Q: The target is YhcF, a GntR-family DNA-binding transcriptional regulator from Actinomycetes, possibly just one domain of it: MEIVLEPQSRTPIYQQLRDRIVEAIAGGGLRYGEALQSVRGLAVAFGINPATVVKAYDSLREDGFLTTNAKSGSVVACDPDHPVQSSPSFDWHDRVRMLFAEEIAKGVPLQSLLDECDAVATSFTGADRGLQA

The starting design is an antibody Fv: VH: QVQLVQSGAEVKKPGASVKVSCKAFGYTFTSEIIHWVRQAPGQGLEWVGWIEPRSGETNYAQKFQGRVTMTRDTSISTAYMELSRLRSDDTAVYYCARDNKDITGFDIWGQGTMVTVSS VL: DIQMTQSPSSVSASVGDRVTIACRASESVSNDLNWYQQRPGKAPQLLIYAASRLHSGVPSRFSGSGSGTDFTLTINSLQPEDFATYYCQQDLGLSLTFGGGTKLEIK

Structure prediction before any mutation:
Amino acid sequence: MEIVLEPQSRTPIYQQLRDRIVEAIAGGGLRYGEALQSVRGLAVAFGINPATVVKAYDSLREDGFLTTNAKSGSVVACDPDHPVQSSPSFDWHDRVRMLFAEEIAKGVPLQSLLDECDAVATSFTGADRGLQA
Amino acid sequence: QVQLVQSGAEVKKPGASVKVSCKAFGYTFTSEIIHWVRQAPGQGLEWVGWIEPRSGETNYAQKFQGRVTMTRDTSISTAYMELSRLRSDDTAVYYCARDNKDITGFDIWGQGTMVTVSS
Amino acid sequence: DIQMTQSPSSVSASVGDRVTIACRASESVSNDLNWYQQRPGKAPQLLIYAASRLHSGVPSRFSGSGSGTDFTLTINSLQPEDFATYYCQQDLGLSLTFGGGTKLEIK
Repeated sequence: MEIVLEPQSRTPIYQQLRDRIVEAIAGGGLRYGEALQSVRGLAVAFGINPATVVKAYDSLREDGFLTTNAKSGSVVACDPDHPVQSSPSFDWHDRVRMLFAEEIAKGVPLQSLLDECDAVATSFTGADRGLQA
Repeated sequence: QVQLVQSGAEVKKPGASVKVSCKAFGYTFTSEIIHWVRQAPGQGLEWVGWIEPRSGETNYAQKFQGRVTMTRDTSISTAYMELSRLRSDDTAVYYCARDNKDITGFDIWGQGTMVTVSS
Repeated sequence: DIQMTQSPSSVSASVGDRVTIACRASESVSNDLNWYQQRPGKAPQLLIYAASRLHSGVPSRFSGSGSGTDFTLTINSLQPEDFATYYCQQDLGLSLTFGGGTKLEIK
């Protein structure tokens, strides 16, 4: 799995790490039970402060994406084939409502917005994954 | 409250080893990186290395590679730094410090341990 | 390793003065730059983190600015307790390097 960090981004590095790992789980690049690199391993690989990696991993554990295994370290705790919930989180609707409202208020045509949503969703599960099920 | 308490001053001869302890109070020891920093008399701060307390993994400044070993005992919330093959220019105050992951800064420092290496 | 250069190495000033201390990184550290104050015989204390954010309990006469490679600590209206040595530190990289320090002395 390859993670790309953007140092010039306004997004903190720990948040970028978190988001890339979540995206990899959603898209099948990281599988349930798969061990992530150790804090040191990831810190060395990116040449970054280990505290940044700890913060990212702690956030992922708090959100249920990682668990701790005494021998393997941080391991993936869920994926699409090993789900931990059957419906979106209870704040998901409000977040999506605001994303839509921001674009609609600026005049983005609704169908254009829906097409972008489909493209994004397909990029994780893909027609290939859906065809294989 | 939240603090790091270090072991007392040491006087050593060249060629000996020293092991400094750093006990954490008032927070979850395994949740934050511990750094070691030294300061020779009248000089600036010099980073020695860090330990990740949950795993025990470490990273050392190149200058100290092969002479420094950092360990911890999570059952007593204590980090250790051992420096071997001491020489007179290792005379310094040695600090442990917590790197607070939420702010990214050394928000808690130990009081320092003076290590004197003299013939 | 990312090298940190502080200037000046020392400064003499009077109570009530404004003092500015500069810190330059050998490569961009974004805003991952801390400032520490060290009084004689004491451990350093965190003053500013993330280039410009005051640590808890730090007086508002301290301010930090900059991003990338060039950073500044400013002390407005110096007080007697501000006479100390100040260090910058980058915390982006794997090795957390310090500047050489700036000693602030009473004139």

How does it sit on the target?

A: Every structure and binding outcome here is a computer prediction, not a measurement. Antibody residues carry H: or L: for the heavy or light chain, numbered sequentially along each; target residues have no prefix.

H:Ile33 and H:Trp50 lie against Pro50, while CDR-H2 meets Ser38, Val39 and Arg40. CDR-H3 follows the helix from Ala51 to Asp58, and CDR-L3 runs along the loop from Gly47 to Asn49. This design is our first template, the running best on which mutations are made.

Q: What happens with H:Lys101Arg and L:Leu92Tyr?

A: The candidate ranks far worse. In the template, H:Lys101 lies along Ala51, Val54 and Lys55 and forms a salt bridge with Asp58, while L:Leu92 hydrogen-bonds to Asn49, backbone to backbone. Arginine keeps the charge, but no reliable pose emerges to show what goes amiss.

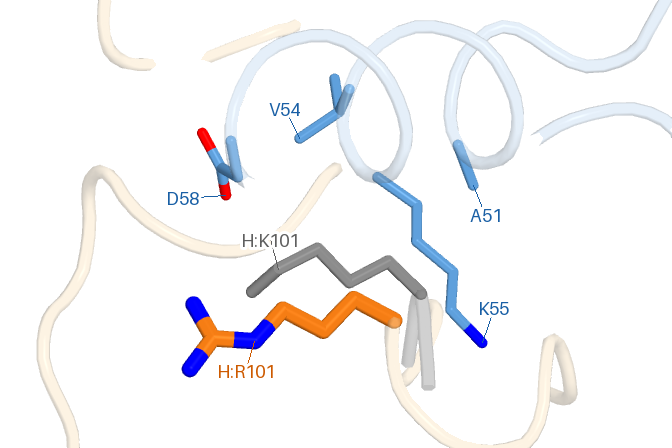
H:Lys101Arg is overlaid on the template pose, with the old side chain gray, the new one orange, and target Ala51, Val54, Lys55 and Asp58 blue. Dashes in these pictures mark polar contacts in a single prediction; the discussion ignores those that don't recur across predictions.

Q: And H:Lys101Ile with H:Asp102Tyr?

A: Binding is predicted to be weaker. Isoleucine still touches Ala51 and Val54 but gives up Lys55 and the Asp58 salt bridge, a plausible cost of removing the charge. H:Tyr102 keeps the backbone hydrogen bond to Lys55. Elsewhere, H:Ile33 leaves Val54 and L:Leu96 leaves Asn49.

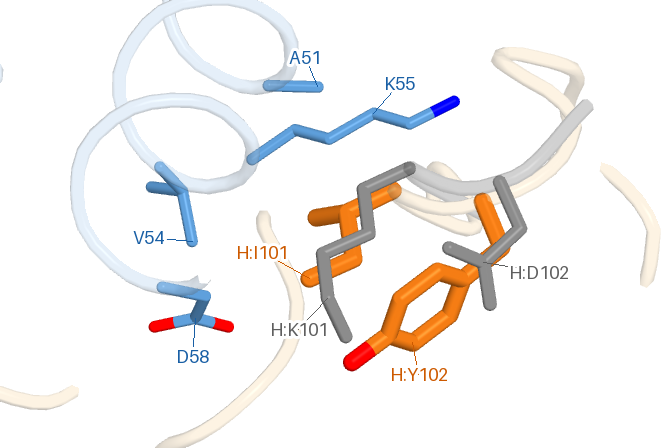
H:Lys101Ile and H:Asp102Tyr appear with Ala51, Val54, Lys55 and Asp58.

Q: What about H:Trp50Asp and L:Gly93Phe?

A: This pair ranks far worse and cannot be placed with confidence. Aspartate lacks the broad ring that rests on Arg40 and Pro50, and phenylalanine may crowd the spot where L:Gly93 bonds to the Asn49 backbone. Either could be responsible.

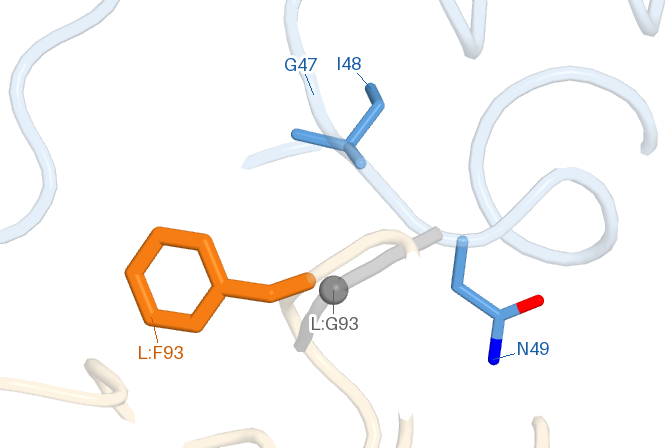
L:Gly93Phe is shown with Gly47, Ile48 and Asn49.

Q: How do H:Lys101Val and L:Leu92Lys fare?

A: They rank far worse. Valine touches the helix without bridging to Asp58, and L:Lys92 only grazes Gly47 instead of bonding to Asn49. The antibody shifts, also losing hydrogen bonds from H:Asp99 and L:Gly93 to Asn49 and from H:Thr58 to Arg40.

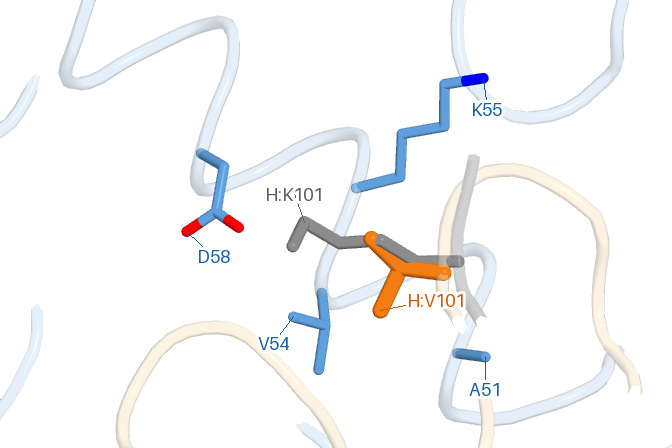
H:Lys101Val is drawn with Ala51, Val54, Lys55 and Asp58.

Q: And H:Ser31Val with H:Lys101Gln?

A: Predicted binding is much weaker, with no dependable pose. H:Ser31 hardly reaches Val54 in the template, so the loss of lysine's charge opposite Asp58 is a reasonable suspect, though it is not tested alone.

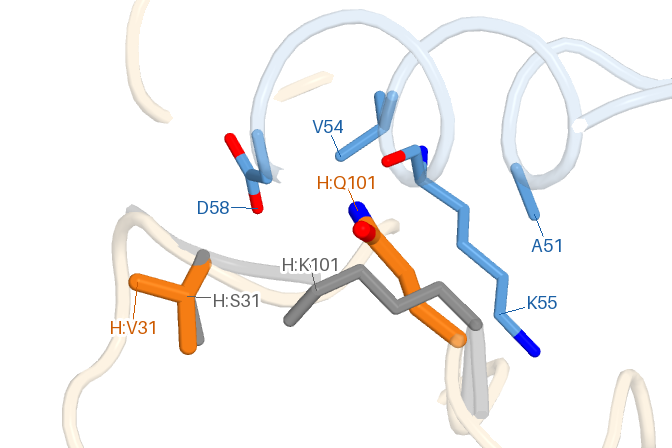
H:Lys101Gln and H:Ser31Val are overlaid on the template pose by Ala51, Val54, Lys55 and Asp58.

Q: What do H:Glu57Asp and H:Lys101Pro do?

A: The candidate ranks far worse, and its placement is uncertain. H:Glu57 hydrogen-bonds to Ser38 and leans on Arg40, which a shorter aspartate might not manage. Proline cannot form the Asp58 salt bridge and may also bend CDR-H3.

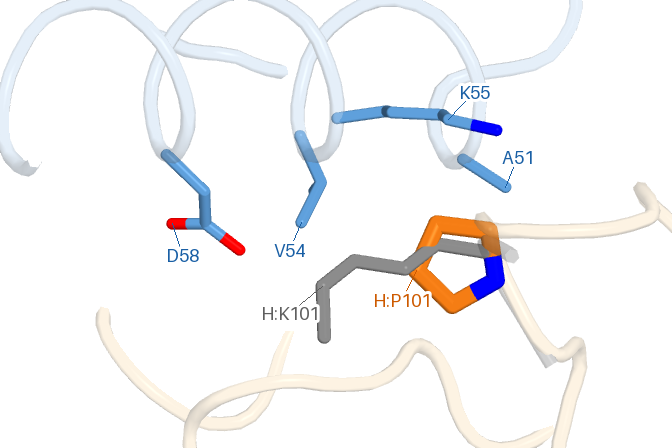
H:Lys101Pro appears with Ala51, Val54, Lys55 and Asp58.

Q: How about L:Asp91Leu and L:Leu92Ile?

A: These rank far worse too. Both original residues hold Asn49 through their backbones. New side chains could reshape the loop that presents those atoms, but without a trustworthy pose this is conjecture.

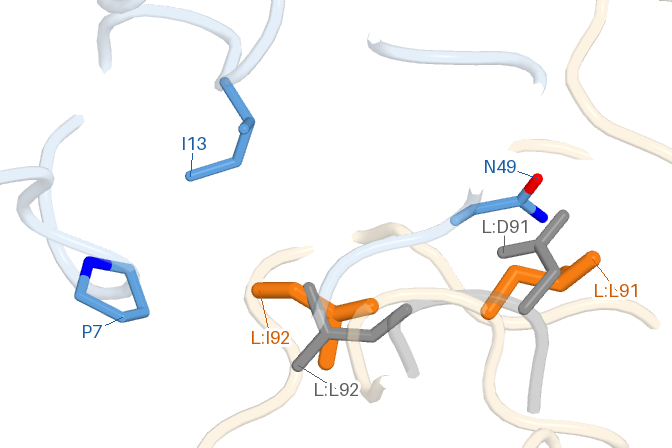
L:Asp91Leu and L:Leu92Ile are shown with Pro7, Ile13 and Asn49.

Q: And L:Leu94Arg with L:Leu96Asp?

A: The antibody is predicted to bind much more weakly, with no clear pose. L:Leu94 nestles against Ala43, Val44 and Gly47 and bonds to the Gly47 backbone, while L:Leu96 touches Asn49. Charged groups probably suit this uncharged surface poorly.

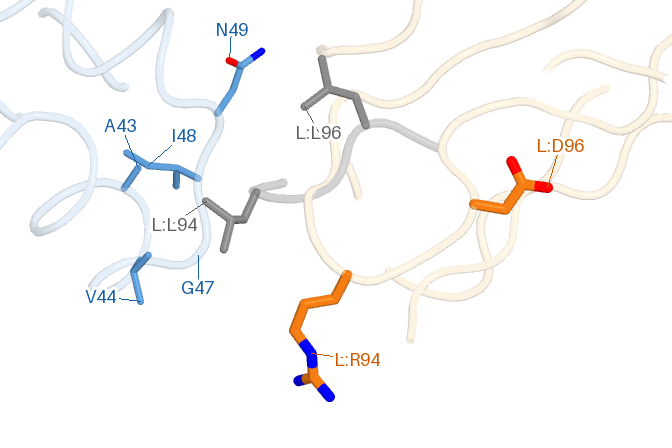
L:Leu94Arg and L:Leu96Asp are overlaid on the template pose by Ala43, Val44, Gly47 and Asn49.

Q: What comes of H:Asp102Glu and L:Leu92Tyr?

A: The ranking is essentially unchanged, so the template stays. Both positions keep their backbone bonds, to Lys55 and Asn49 respectively, and the tyrosine adds contact with Pro7 and Ile13 for no net gain. Its tolerance here points suspicion toward H:Lys101Arg in the first candidate.

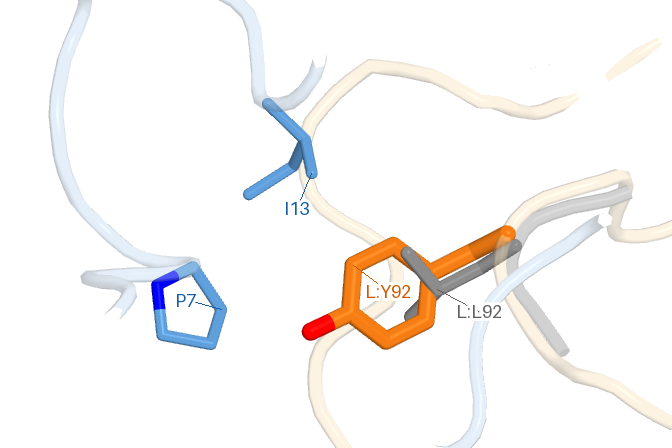
L:Leu92Tyr is drawn with Pro7 and Ile13.

Q: And H:Ser31Arg with L:Leu96Pro?

A: This candidate ranks better and becomes the template. H:Arg31 brushes Val54, as serine does, and now also Asp58, whose charge may attract it. Proline gives up leucine's contact with Asn49, while L:Asp91 gains a further hydrogen bond to that residue, perhaps through a change in loop shape. Neither mutation can be credited alone.

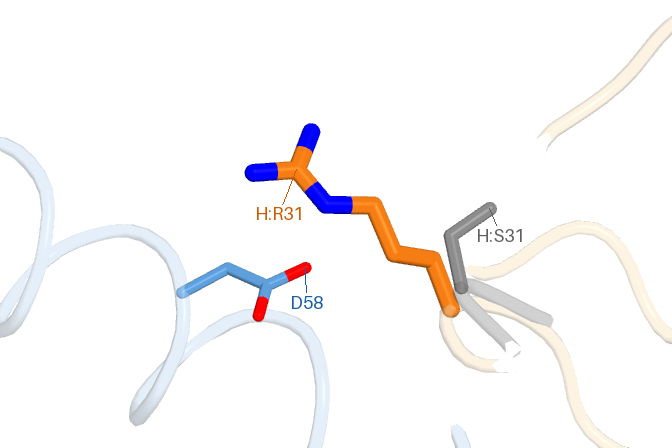
H:Ser31Arg is shown with target Asp58.

Q: What about H:Asp99Leu and H:Asp102Tyr?

A: They rank far worse than the new template. Hydrogen bonds to Asn49 and Lys55 give way to simple packing against Ala51 and Lys55. L:Leu92 and L:Gly93 also lose their backbone bonds to Asn49, and gains such as a salt bridge from H:Arg31 to Glu62 apparently cannot compensate.

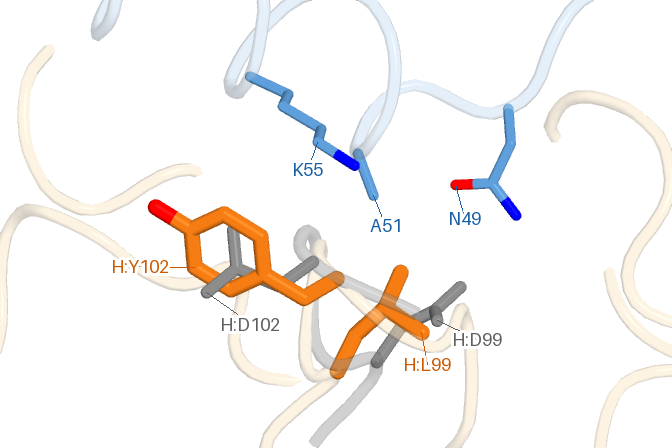
H:Asp99Leu and H:Asp102Tyr appear with Asn49, Ala51 and Lys55.

Q: How do H:Ile33Arg and L:Gly93Leu compare?

A: Much weaker binding is predicted, and no convincing pose. H:Ile33 covers a nonpolar patch of Pro50, Ala51 and Val54, an unlikely home for a long, charged arginine. Leucine may also disturb the glycine's backbone bond to Asn49.

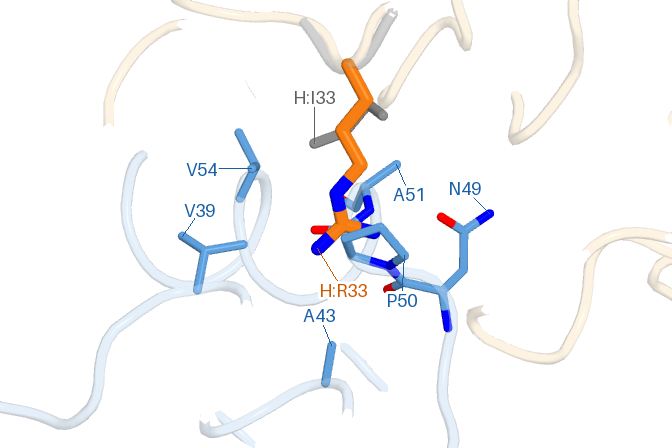
H:Ile33Arg is overlaid on the template pose by Pro50, Ala51 and Val54.

Q: And H:Asp102Phe with L:Asp91Gln?

A: The pair ranks far worse. Backbone bonds to Lys55 and Asn49 survive, but glutamine loses the additional bond that L:Asp91 makes to Asn49. So small a change in contacts does not fully explain the drop.

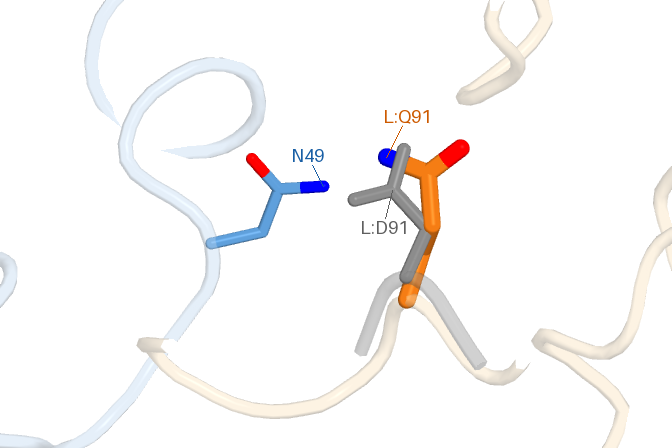
L:Asp91Gln is drawn with Asn49.

Q: What follows from H:Arg31Ser and H:Ile33Tyr?

A: The candidate ranks far worse, with its pose unresolved. Restoring serine removes the positive charge near Asp58, and tyrosine may be too bulky for isoleucine's place against Pro50, Ala51 and Val54.

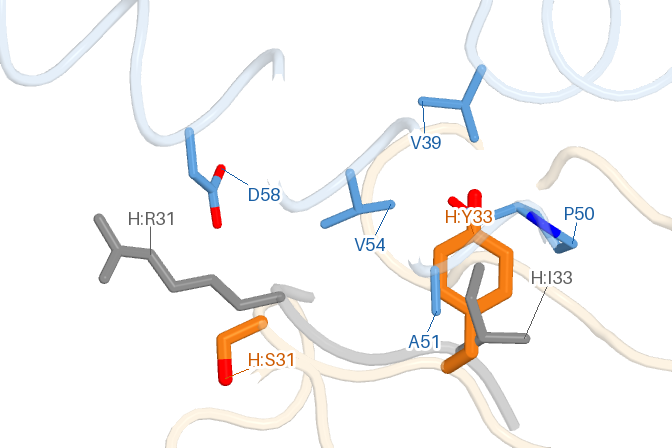
H:Ile33Tyr and H:Arg31Ser are overlaid on the template pose by Pro50, Ala51, Val54 and Asp58.

Q: And H:Ile33Tyr with L:Leu94Val?

A: Predicted binding is again much weaker, without a reliable pose. The shared tyrosine fits the idea of crowding near Pro50, although the shorter valine could also fall short of Ala43 and Val44.

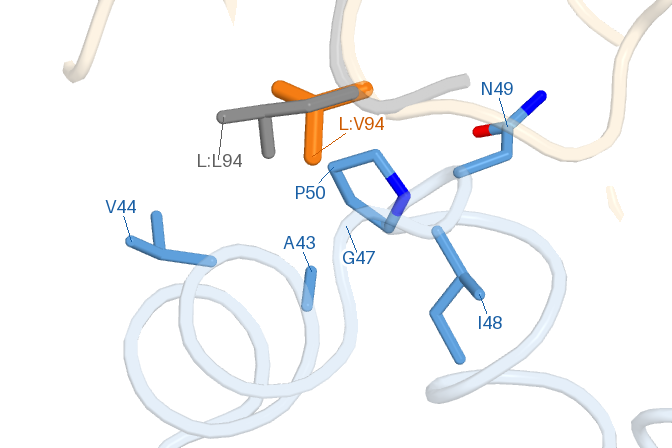
L:Leu94Val appears with Ala43, Val44 and Gly47.

Q: What about H:Glu57Leu and H:Thr58Asp?

A: This candidate is predicted to bind more tightly and becomes the template. Leucine drops the Ser38 hydrogen bond but still lies against Arg40, possibly suiting its hydrocarbon stem. H:Asp58 keeps the backbone bond to Arg40 and may supply a complementary charge. Meanwhile H:Arg31 forms a salt bridge with the target's Asp58. These contributions cannot be separated.

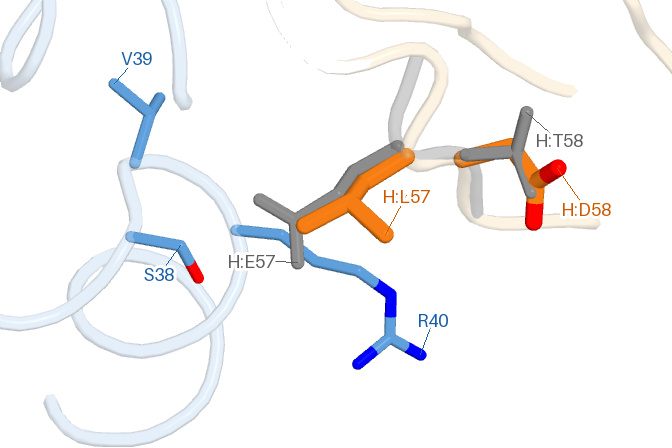
H:Glu57Leu and H:Thr58Asp are shown with Ser38, Val39 and Arg40.

Q: How do H:Thr104Asn and L:Leu94His fare?

A: They rank worse. Asparagine turns a faint contact with Thr52 into a hydrogen bond, and H:Arg54 gains a salt bridge to target Asp58. Histidine keeps leucine's packing but loses the Gly47 backbone bond. The bonds from L:Gly93 to Asn49 and H:Asp102 to Lys55 also go, and the losses seem to outweigh the gains.

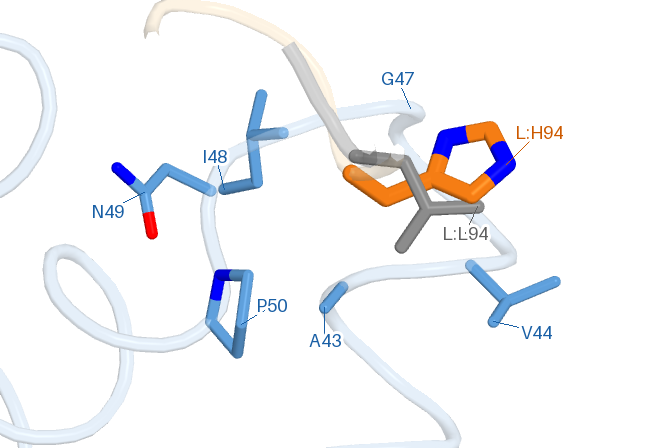
L:Leu94His is drawn with Ala43, Val44, Gly47 and Asn49.

Q: Which design is best overall?

A: The one carrying H:Ser31Arg, H:Glu57Leu, H:Thr58Asp and L:Leu96Pro ranks far better than the start and has a confidently predicted interface: VH: QVQLVQSGAEVKKPGASVKVSCKAFGYTFTREIIHWVRQAPGQGLEWVGWIEPRSGLDNYAQKFQGRVTMTRDTSISTAYMELSRLRSDDTAVYYCARDNKDITGFDIWGQGTMVTVSS VL: DIQMTQSPSSVSASVGDRVTIACRASESVSNDLNWYQQRPGKAPQLLIYAASRLHSGVPSRFSGSGSGTDFTLTINSLQPEDFATYYCQQDLGLSPTFGGGTKLEIK

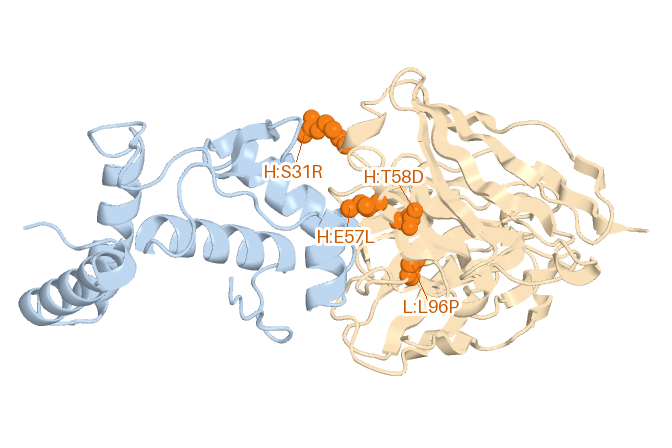
The final complex shows the target in pale blue, the antibody in pale orange and the mutated side chains as orange spheres.

Q: So what does this target want from a binder?

A: The predictions favor hydrogen bonds around Asn49, from H:Asp99, L:Asp91 and the backbones of L:Leu92 and L:Gly93. Nonpolar side chains flank them: H:Ile33 on Pro50, Ala51 and Val54, H:Trp50 on Arg40 and Pro50, and L:Leu94 on Ala43 and Val44. They also favor positive H:Lys101 and H:Arg31 facing target Asp58, and a leucine and aspartate pair beside Arg40.

Since mutations come in pairs, single-position lessons are inferences. Tyrosine at L:92 with glutamate at H:102 is tolerated, but every candidate replacing H:Lys101 ranks worse, even with arginine. The predictions also disfavor larger residues at H:33 or L:93, aromatics at H:102, charge at L:94, and new contacts that come at the expense of the hydrogen bonds to Asn49.